# Shaping a minibinder against a Haliscomenobacter protein

A phenylalanine stood out from a strand of the target, a T9SS type A sorting domain-containing protein from Haliscomenobacter, and the second helix of a 64-residue minibinder lay across its ring. All structures and outcomes here were computed from models of the interface rather than measured.

Target: MKRHIFFVFLLSAFSLAINAQKVADKRVVRDLELSTDEQELKAGQSYEIPITAQNLGSVQGFQLSIFIDPTLAEITGIGSGILHEDNFGFFPKNGLITSSWNIANPLPKEKLNEVLFTLKINSRKDLPLSKILALQSRPTAMEAYTLNDEQVGINMNFKSAVVKGDKALLFQNTPNPFHEETAISFYLPQAAKATLVVRNVEGKVLFRTQGDFAKGQQQFILKQSDIKASGVMNYTLETTNFTETKKMVVVAK

Starting binder: MGKELFISKVANKYGLDEDEYIEWLEFLFEKGAFSPKYLVLNEEAQAFIRKLMEEFLEERKKRQ

The two are predicted to dock like this:
Amino acid sequence: MKRHIFFVFLLSAFSLAINAQKVADKRVVRDLELSTDEQELKAGQSYEIPITAQNLGSVQGFQLSIFIDPTLAEITGIGSGILHEDNFGFFPKNGLITSSWNIANPLPKEKLNEVLFTLKINSRKDLPLSKILALQSRPTAMEAYTLNDEQVGINMNFKSAVVKGDKALLFQNTPNPFHEETAISFYLPQAAKATLVVRNVEGKVLFRTQGDFAKGQQQFILKQSDIKASGVMNYTLETTNFTETKKMVVVAK
Amino acid sequence: MGKELFISKVANKYGLDEDEYIEWLEFLFEKGAFSPKYLVLNEEAQAFIRKLMEEFLEERKKRQ
């Protein structure tokens, strides 16, 4: 009659306590998150790309494949971290790296902050790393499992490596070339007066303007009618602490 | 004793080049050697991978 209510309440309370412990663990039981800083790669340059992991402490094992299109970059090596050389298959001709890793016992907490492994590449193109490096499930399937035999996903995250609060940046005008107008974008680490100077290739000033700009990404709008000339030109952004010059092409109407 | 090293060791004596080794990995994938059942490299997984090497070599003989 009422005996089942107490038993159900005890199971519910036990289930809630287990679920609170398991929910703490399950709210942490998340996909394996691989991370690296986003980088703007330059053709002909070599890079060492550290890969880190979040949620590795709950993972008993994982496997995956990494692809880098060989026409975009050459894989030149793999540096050890938490993973060692015997955890990888290395196939640079095909732009492939395969990996399998598992453990008998959980890693010490202090080891979880270490680099998982490092990729060494030579870039063939001017491209962001996120457009070159890919995780995939072939030839080695992309799978991870927890210490509780639960299968989780594996994701790759590219973090912004630029600390925009530290210094000003001048960007390439858009569109370039331009007919009627272009936007000249720049970043300010703090509010400042900024001056834009446009010169021809002989150094003659064709246009000058200035404004007071807030912190962050800002722009000047430059019209061809303001400079009344065509061809290759230099534009310079000047602030108290920053001077940088870029080239643009103005096309005659 | 990583799984990648074991897979390589099983194939080592047959002199596969890089493309042939990738075909070996693709064969392992298609046969379920990378399924959840075989994520941990236990004796059952090792025996299965060894058996698949034999099958792979037989299938390559049929192709030339």
């Amino acid at each position: 009659m009422k005996r089942h209510i107490f038993f159900v309440f005890l199971l519910s309370a036990f289930s809630l306590a287990i679920n609170a412990q398991k929910v703490a663990d399950k709210r942490v039981v998340r996909d394996l998150e691989l991370s690296t800083d986003e980088q703007e790669l330059k053709a002909g340059q070599s890079y060492e790309i550290p890969i880190t992991a979040q949620n590795l402490g709950s993972v008993q094992g994982f496997q995956l494949s990494i692809f880098i299109d060989p026409t975009l970059a050459e894989i030149t090596g793999i540096g050890s971290g938490i993973l060692h050389e015997d955890n990888f298959g290395f196939f640079p001709k095909n732009g492939l790296i395969t990996s399998s890793w598992n453990i008998a016992n959980p890693l010490p907490k202090e080891k979880l902050n270490e680099v998982l492994f490092t990729l060494k590449i030579n870039s063939r193109k001017d491209l962001p790393l996120s457009k070159i490096l890919a995780l995939q499930s072939r030839p080695t399937a992309m799978e991870a499992y927890t210490l509780n035999d639960e299968q989780v996903g594996i994701n790759m995250n590219f973090k912004s490596a630029v600390v925009k609060g530290d210094k000003a940046l001048l960007f390439q005008n858009t569109p370039n070339p331009f007919h009627e107008e272009t936007a000249i974008s720049f970043y300010l680490p703090q509010a400042a007066k900024a001056t834009l100077v446009v010169r021809n290739v002989e150094g003659k000033v064709l246009f000058r303007t200035q404004g007071d700009f807030a912190k962050g990404q800002q722009q000047f709008i430059l019209k061809q009618s303001d400079i009344k000339a065509s061809g290759v030109m230099n534009y310079t952004l000047e602030t108290t602490n920053f001077t940088e010059t870029k080239k643009m092409v103005v096309v005659a109407k | 004793m990583g799984k990648e090293l074991f897979i390589s060791k099983v194939a080592n004596k047959y002199g596969l080049d890089e493309d042939e080794y990738i075909e070996w990995l693709e064969f392992l994938f298609e046969k379920g050697a990378f399924s959840p059942k075989y994520l941990v490299l236990n004796e059952e997984a090792q025996a299965f991978i060894r058996k698949l090497m034999e099958e792979f070599l037989e299938e390559r003989k049929k192709r030339q």

That phenylalanine was target Phe91. Elsewhere, the binder's first helix met the target around Thr98 and Ser100, and a binder loop reached target Gln63 and Tyr145.

## Trial 1: positions 18 and 34

With threonine in place of Glu18 and glutamine in place of Phe34, predicted binding was reduced. Glu18 had hydrogen-bonded to target Lys93 and Asn94, while Phe34 had rested against target Gln63 and Thr140. The variant could not be placed reliably, and neither substitution could be blamed alone.

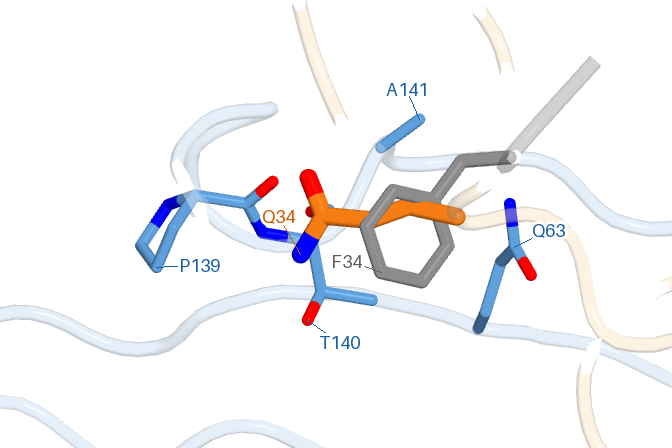
Glutamine (orange) in place of Phe34 (gray), overlaid on the earlier pose near target Gln63 and Thr140 (blue). Throughout, dashed lines are the polar contacts of just the one model drawn; the description keeps to bonds found in a majority of the models.

## Trial 2: position 3

Tyrosine in place of Lys3 probably left the modelled binder holding less tightly. This first-helix lysine had only grazed target Gln63 and Ser100, and the variant had no dependable pose to explain the loss.

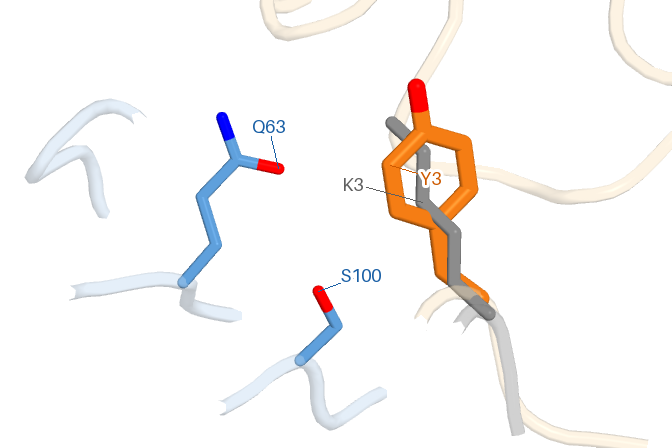
Tyrosine in place of Lys3, overlaid on the earlier pose near target Gln63 and Ser100.

## Trial 3: position 3

Carrying alanine in place of Lys3, the predicted complex appeared less stable than with the working design. Its pose was again uncertain. Since large and small replacements both fared worse, lysine's charge may have mattered, although its sparse contacts did not show how.

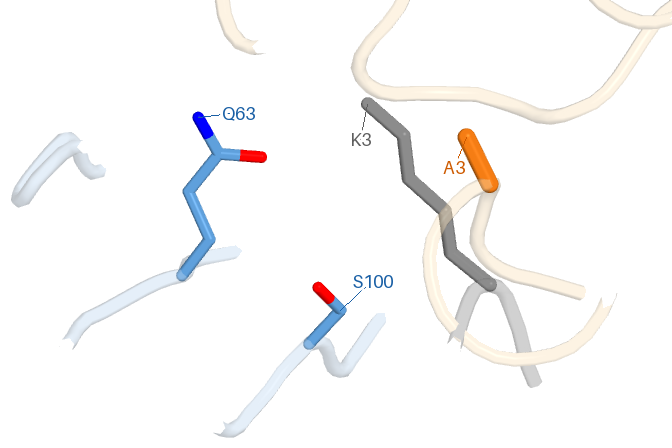
Alanine in place of Lys3, overlaid on the earlier pose near target Gln63 and Ser100.

## Trial 4: position 26

With aspartate in place of Glu26, predicted binding was enhanced. The shorter second-helix acid kept the salt bridge to target Arg138 but no longer touched target Pro139, and binder Leu5 gained a backbone hydrogen bond with target Asp86. Holding the same charge on a shorter tether may have seated the binder better. Asp26 was kept.

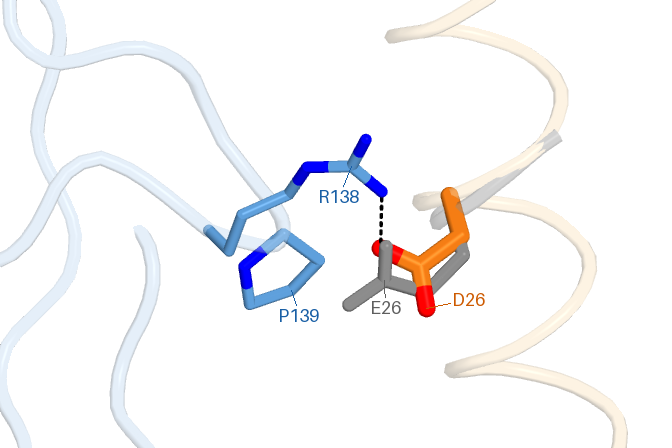
Aspartate in place of Glu26, with target Arg138 and Pro139.

## Trial 5: positions 25 and 29

Isoleucine in place of Leu25 and glutamate in place of Phe29 were predicted to leave the binder holding far less tightly. Leu25 had lain against target Phe91 and Pro139, and Phe29 against target Arg138 and Ala141. No reliable pose emerged, but reshaping this hydrophobic helix face and adding a charge plausibly spoiled its fit.

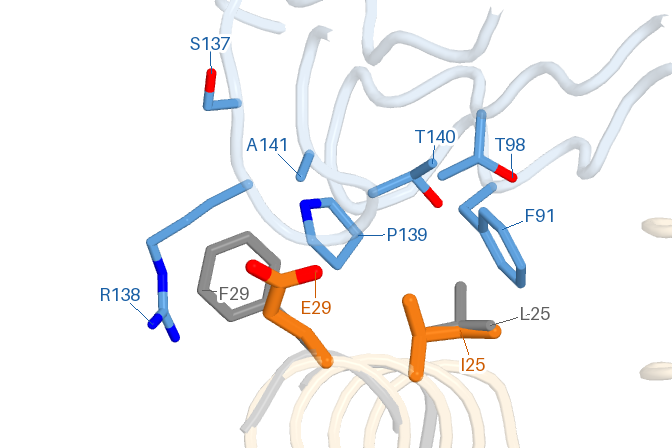
Isoleucine and glutamate in place of Leu25 and Phe29, with target Phe91, Arg138, Pro139 and Ala141.

## Trial 6: position 21

Carrying histidine in place of Tyr21, the modelled complex appeared more stable. Both rings leaned on target Phe91, so the contacts did not explain the gain, though a smaller ring may have fitted more easily. His21 joined the working design.

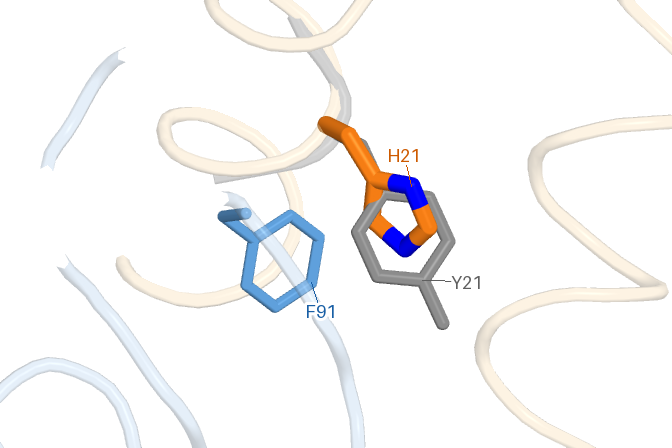
Histidine in place of Tyr21, with target Phe91.

## Trial 7: position 5

With aspartate in place of Leu5, computed binding was reduced. The packing and backbone hydrogen bond with target Asp86 persisted, and binder Glu18 gained packing against target Asn94. Repulsion between the new carboxylate and that of Asp86 was a likely cost.

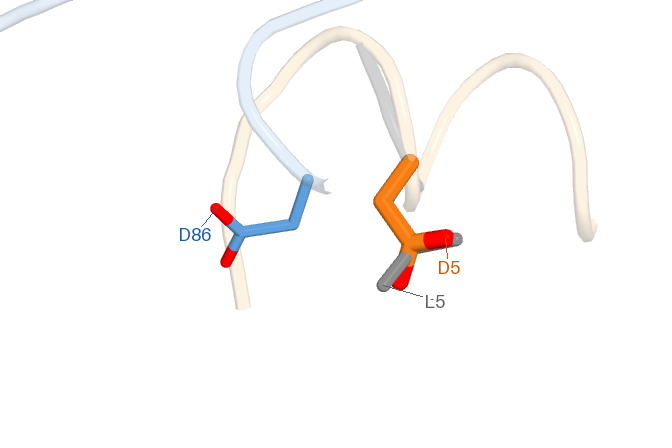
Aspartate in place of Leu5 beside target Asp86, with the old binder overlaid on the new pose.

## Trial 8: position 36

Arginine in place of Pro36 probably left the modelled binder holding more tightly. The loop proline had simply rested on target Tyr145. Arginine preserved that contact while adding a hydrogen bond to target Gln60 and a salt bridge to target Asp149, so its reach and positive charge seemed to suit this patch. Arg36 was carried forward.

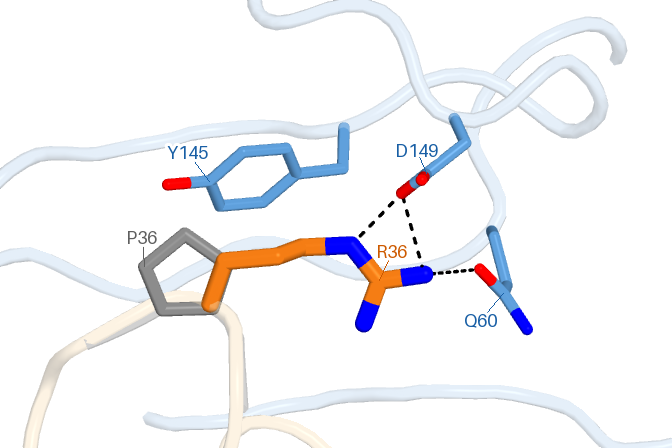
Arginine in place of Pro36 near target Gln60, Tyr145 and Asp149, with the old binder overlaid on the new pose.

## Trial 9: position 4

Carrying arginine in place of Glu4, the predicted complex appeared far less stable. Glutamate had nestled against target Asn87, Phe88 and Thr98 through Ser100, hydrogen-bonding to Thr98 and Ser100. Arginine lost those bonds and part of the packing, perhaps because it was too long and could not accept hydrogen bonds from the hydroxyls. Binder Arg36 and Leu39 also lost their bonds to target Gln60 and Asn102, respectively.

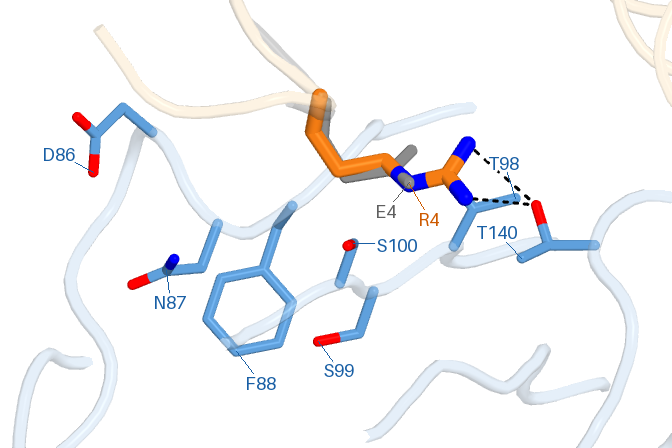
Arginine in place of Glu4, with target Asn87, Phe88, Thr98 and Ser100.

## Trial 10: positions 4 and 40

With glutamine in place of Glu4 and phenylalanine in place of Val40, predicted binding was enhanced. Glutamine, similar in shape to glutamate but a donor as well as an acceptor, retained the old contacts and added a hydrogen bond to target Thr140. Where valine had merely brushed target Asn102, the larger phenylalanine lay against both Asn102 and Gln60. Binder Phe29 also reached target Pro139. Either substitution could have driven the gain, and both were kept.

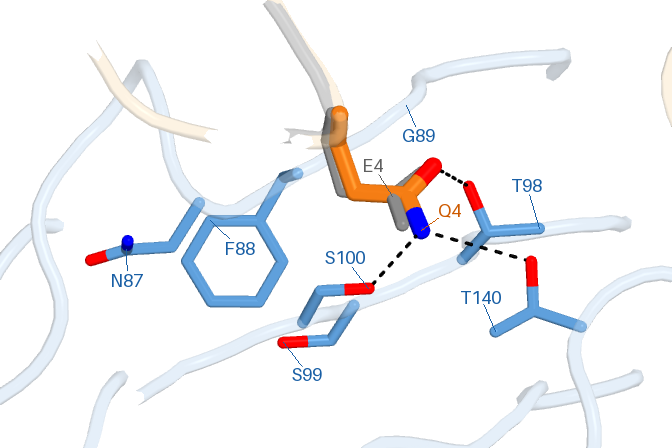
Glutamine in place of Glu4, with target Thr98, Ser100 and Thr140.

## Trial 11: position 25

Isoleucine in place of Leu25, this time alone, was predicted to leave the binder holding far less tightly. Steady contact with target Phe91 and Pro139 vanished, the binder shifted, and its Glu18 and Asp19 lost bonds to target Asn94 and Lys93, respectively. Isoleucine branches nearer the backbone and presumably could not fill leucine's space. This substitution might therefore have sufficed for the loss in trial 5.

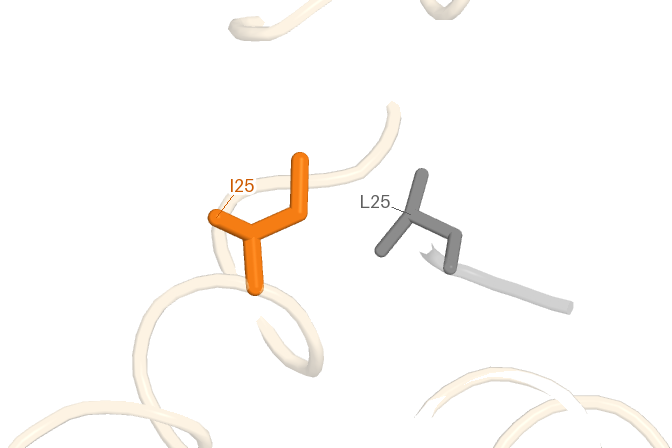
Isoleucine in place of Leu25, with the old binder overlaid on the new pose and no target residue close enough to draw.

## Trial 12: positions 18 and 36

Carrying tryptophan in place of Glu18 and leucine in place of Arg36, the modelled complex appeared far less stable. Tryptophan touched target Phe91 and Pro92 but lacked glutamate's hydrogen bonds, and binder Asp19 lost its salt bridge to target Lys93. Leucine made a backbone hydrogen bond to target Tyr145 but gave up the bonds to Gln60 and Asp149. Across the pair, hydrophobic contact seemingly could not repay the lost polar interactions.

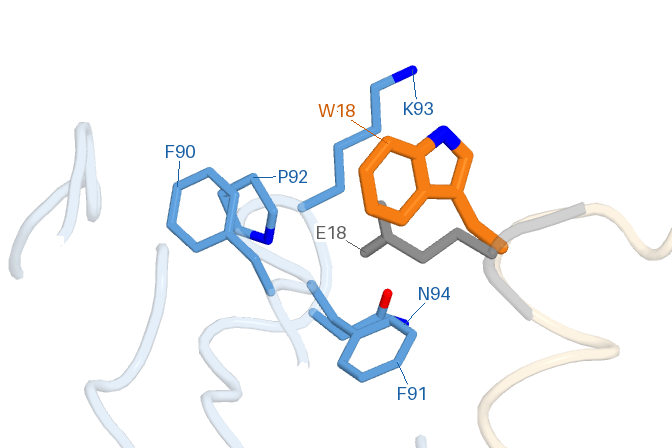
Tryptophan in place of Glu18 near target Phe91 through Asn94, with the old binder overlaid on the new pose.

## Trial 13: position 5

With lysine in place of Leu5, predicted binding was essentially unaltered. The packing and backbone hydrogen bond with target Asp86 remained, and no salt bridge formed. Positive charge thus seemed tolerated but unrewarded, and Leu5 stayed.

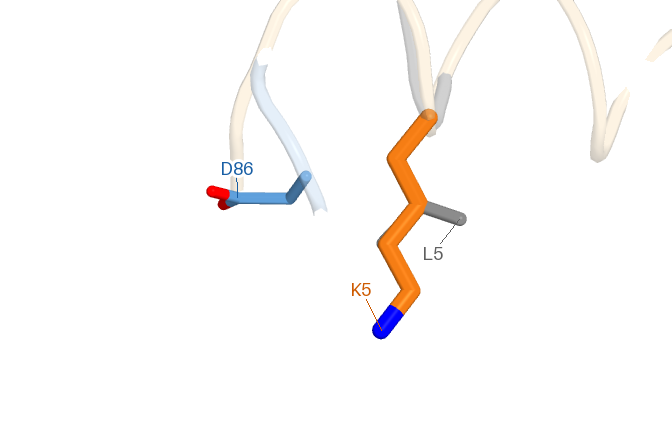
Lysine in place of Leu5, with target Asp86.

## Trial 14: position 2

Valine in place of Gly2 probably left the modelled binder holding less tightly. Glycine's backbone hydrogen bond to target Asp86 gave way to packing against Asp86 and Asn87. Binder Gln4 lost its side-chain bonds to target Ser100 and Thr140, although it gained a backbone bond to Ser100. The added bulk may have nudged Gln4 out of position.

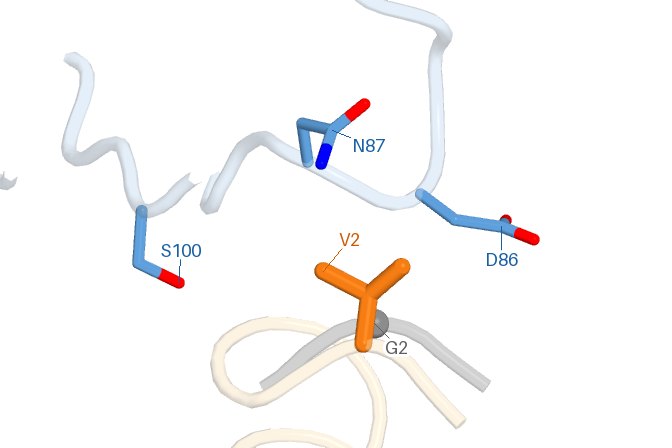
Valine in place of Gly2, with target Asp86, Asn87 and Ser100.

## Trial 15: positions 4 and 18

Carrying methionine in place of Gln4 and isoleucine in place of Glu18, the predicted complex appeared far less stable. No trustworthy pose was found. These nonpolar side chains presumably could not sustain the hydrogen bonds around target Thr98 and Asn94, though their separate effects were unknown.

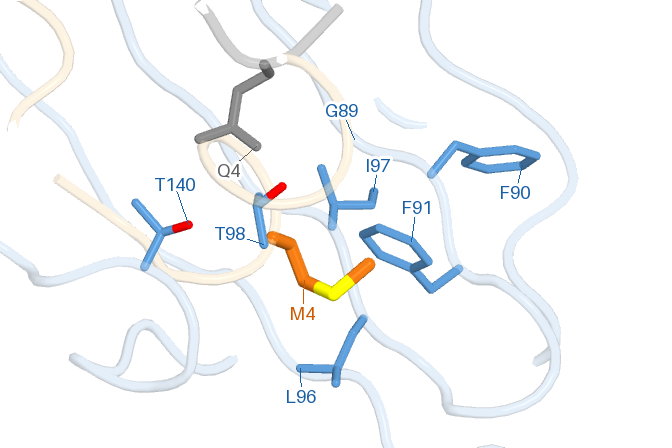
Methionine in place of Gln4, overlaid on the earlier pose near target Phe91, Thr98 and Thr140.

## Trial 16: positions 29 and 36

With proline in place of Phe29 and lysine in place of Arg36, predicted binding was greatly reduced. The binder's placement was uncertain. Proline removed the ring that had covered target Arg138, Pro139 and Ala141 and may have bent the helix, while lysine may not have matched arginine's bonds to target Gln60 and Asp149.

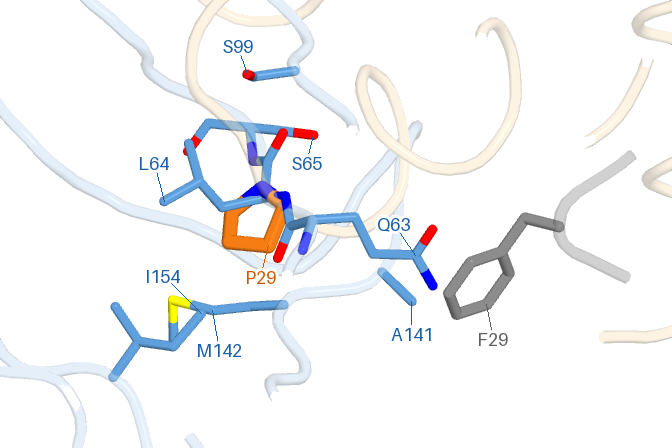
Proline in place of Phe29, overlaid on the earlier pose near target Gln63, Ser99 and Ala141.

## What the target favored

The best design combined Gln4, His21, Asp26, Arg36 and Phe40. It had a confidently modelled interface and was predicted to bind far better than the starting binder.

Final binder: MGKQLFISKVANKYGLDEDEHIEWLDFLFEKGAFSRKYLFLNEEAQAFIRKLMEEFLEERKKRQ

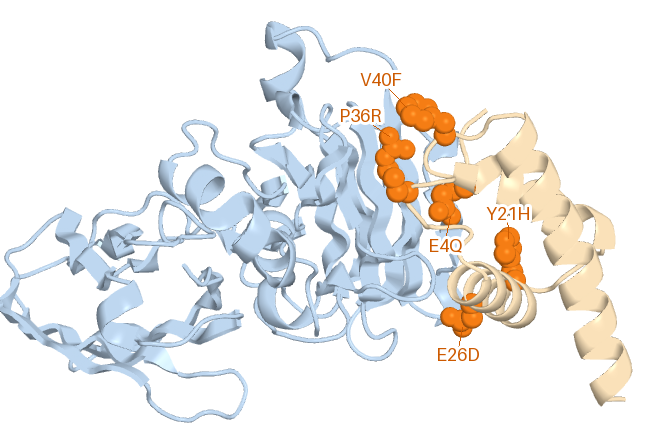
The final complex, with the target pale blue, the binder pale orange and the changed side chains as orange spheres.

Near the binder's N terminus, the predictions favored a glutamine-sized hydrogen-bonding side chain at position 4, facing target Thr98, Ser100 and Thr140, together with glycine at 2 and lysine at 3. Along the second helix, they favored histidine at 21 and leucine at 25 against target Phe91, and a short acid at 26 for target Arg138. In the loop, they favored arginine at 36 for target Gln60 and Asp149. Binder Glu18, Phe29, Phe34 and Phe40 also carried contacts, but were tested only in paired substitutions.

The predictions argued against valine at 2, arginine at 4, aspartate at 5 and isoleucine at 25, and more tentatively against trading polar anchors for hydrophobic side chains or putting proline in the second helix.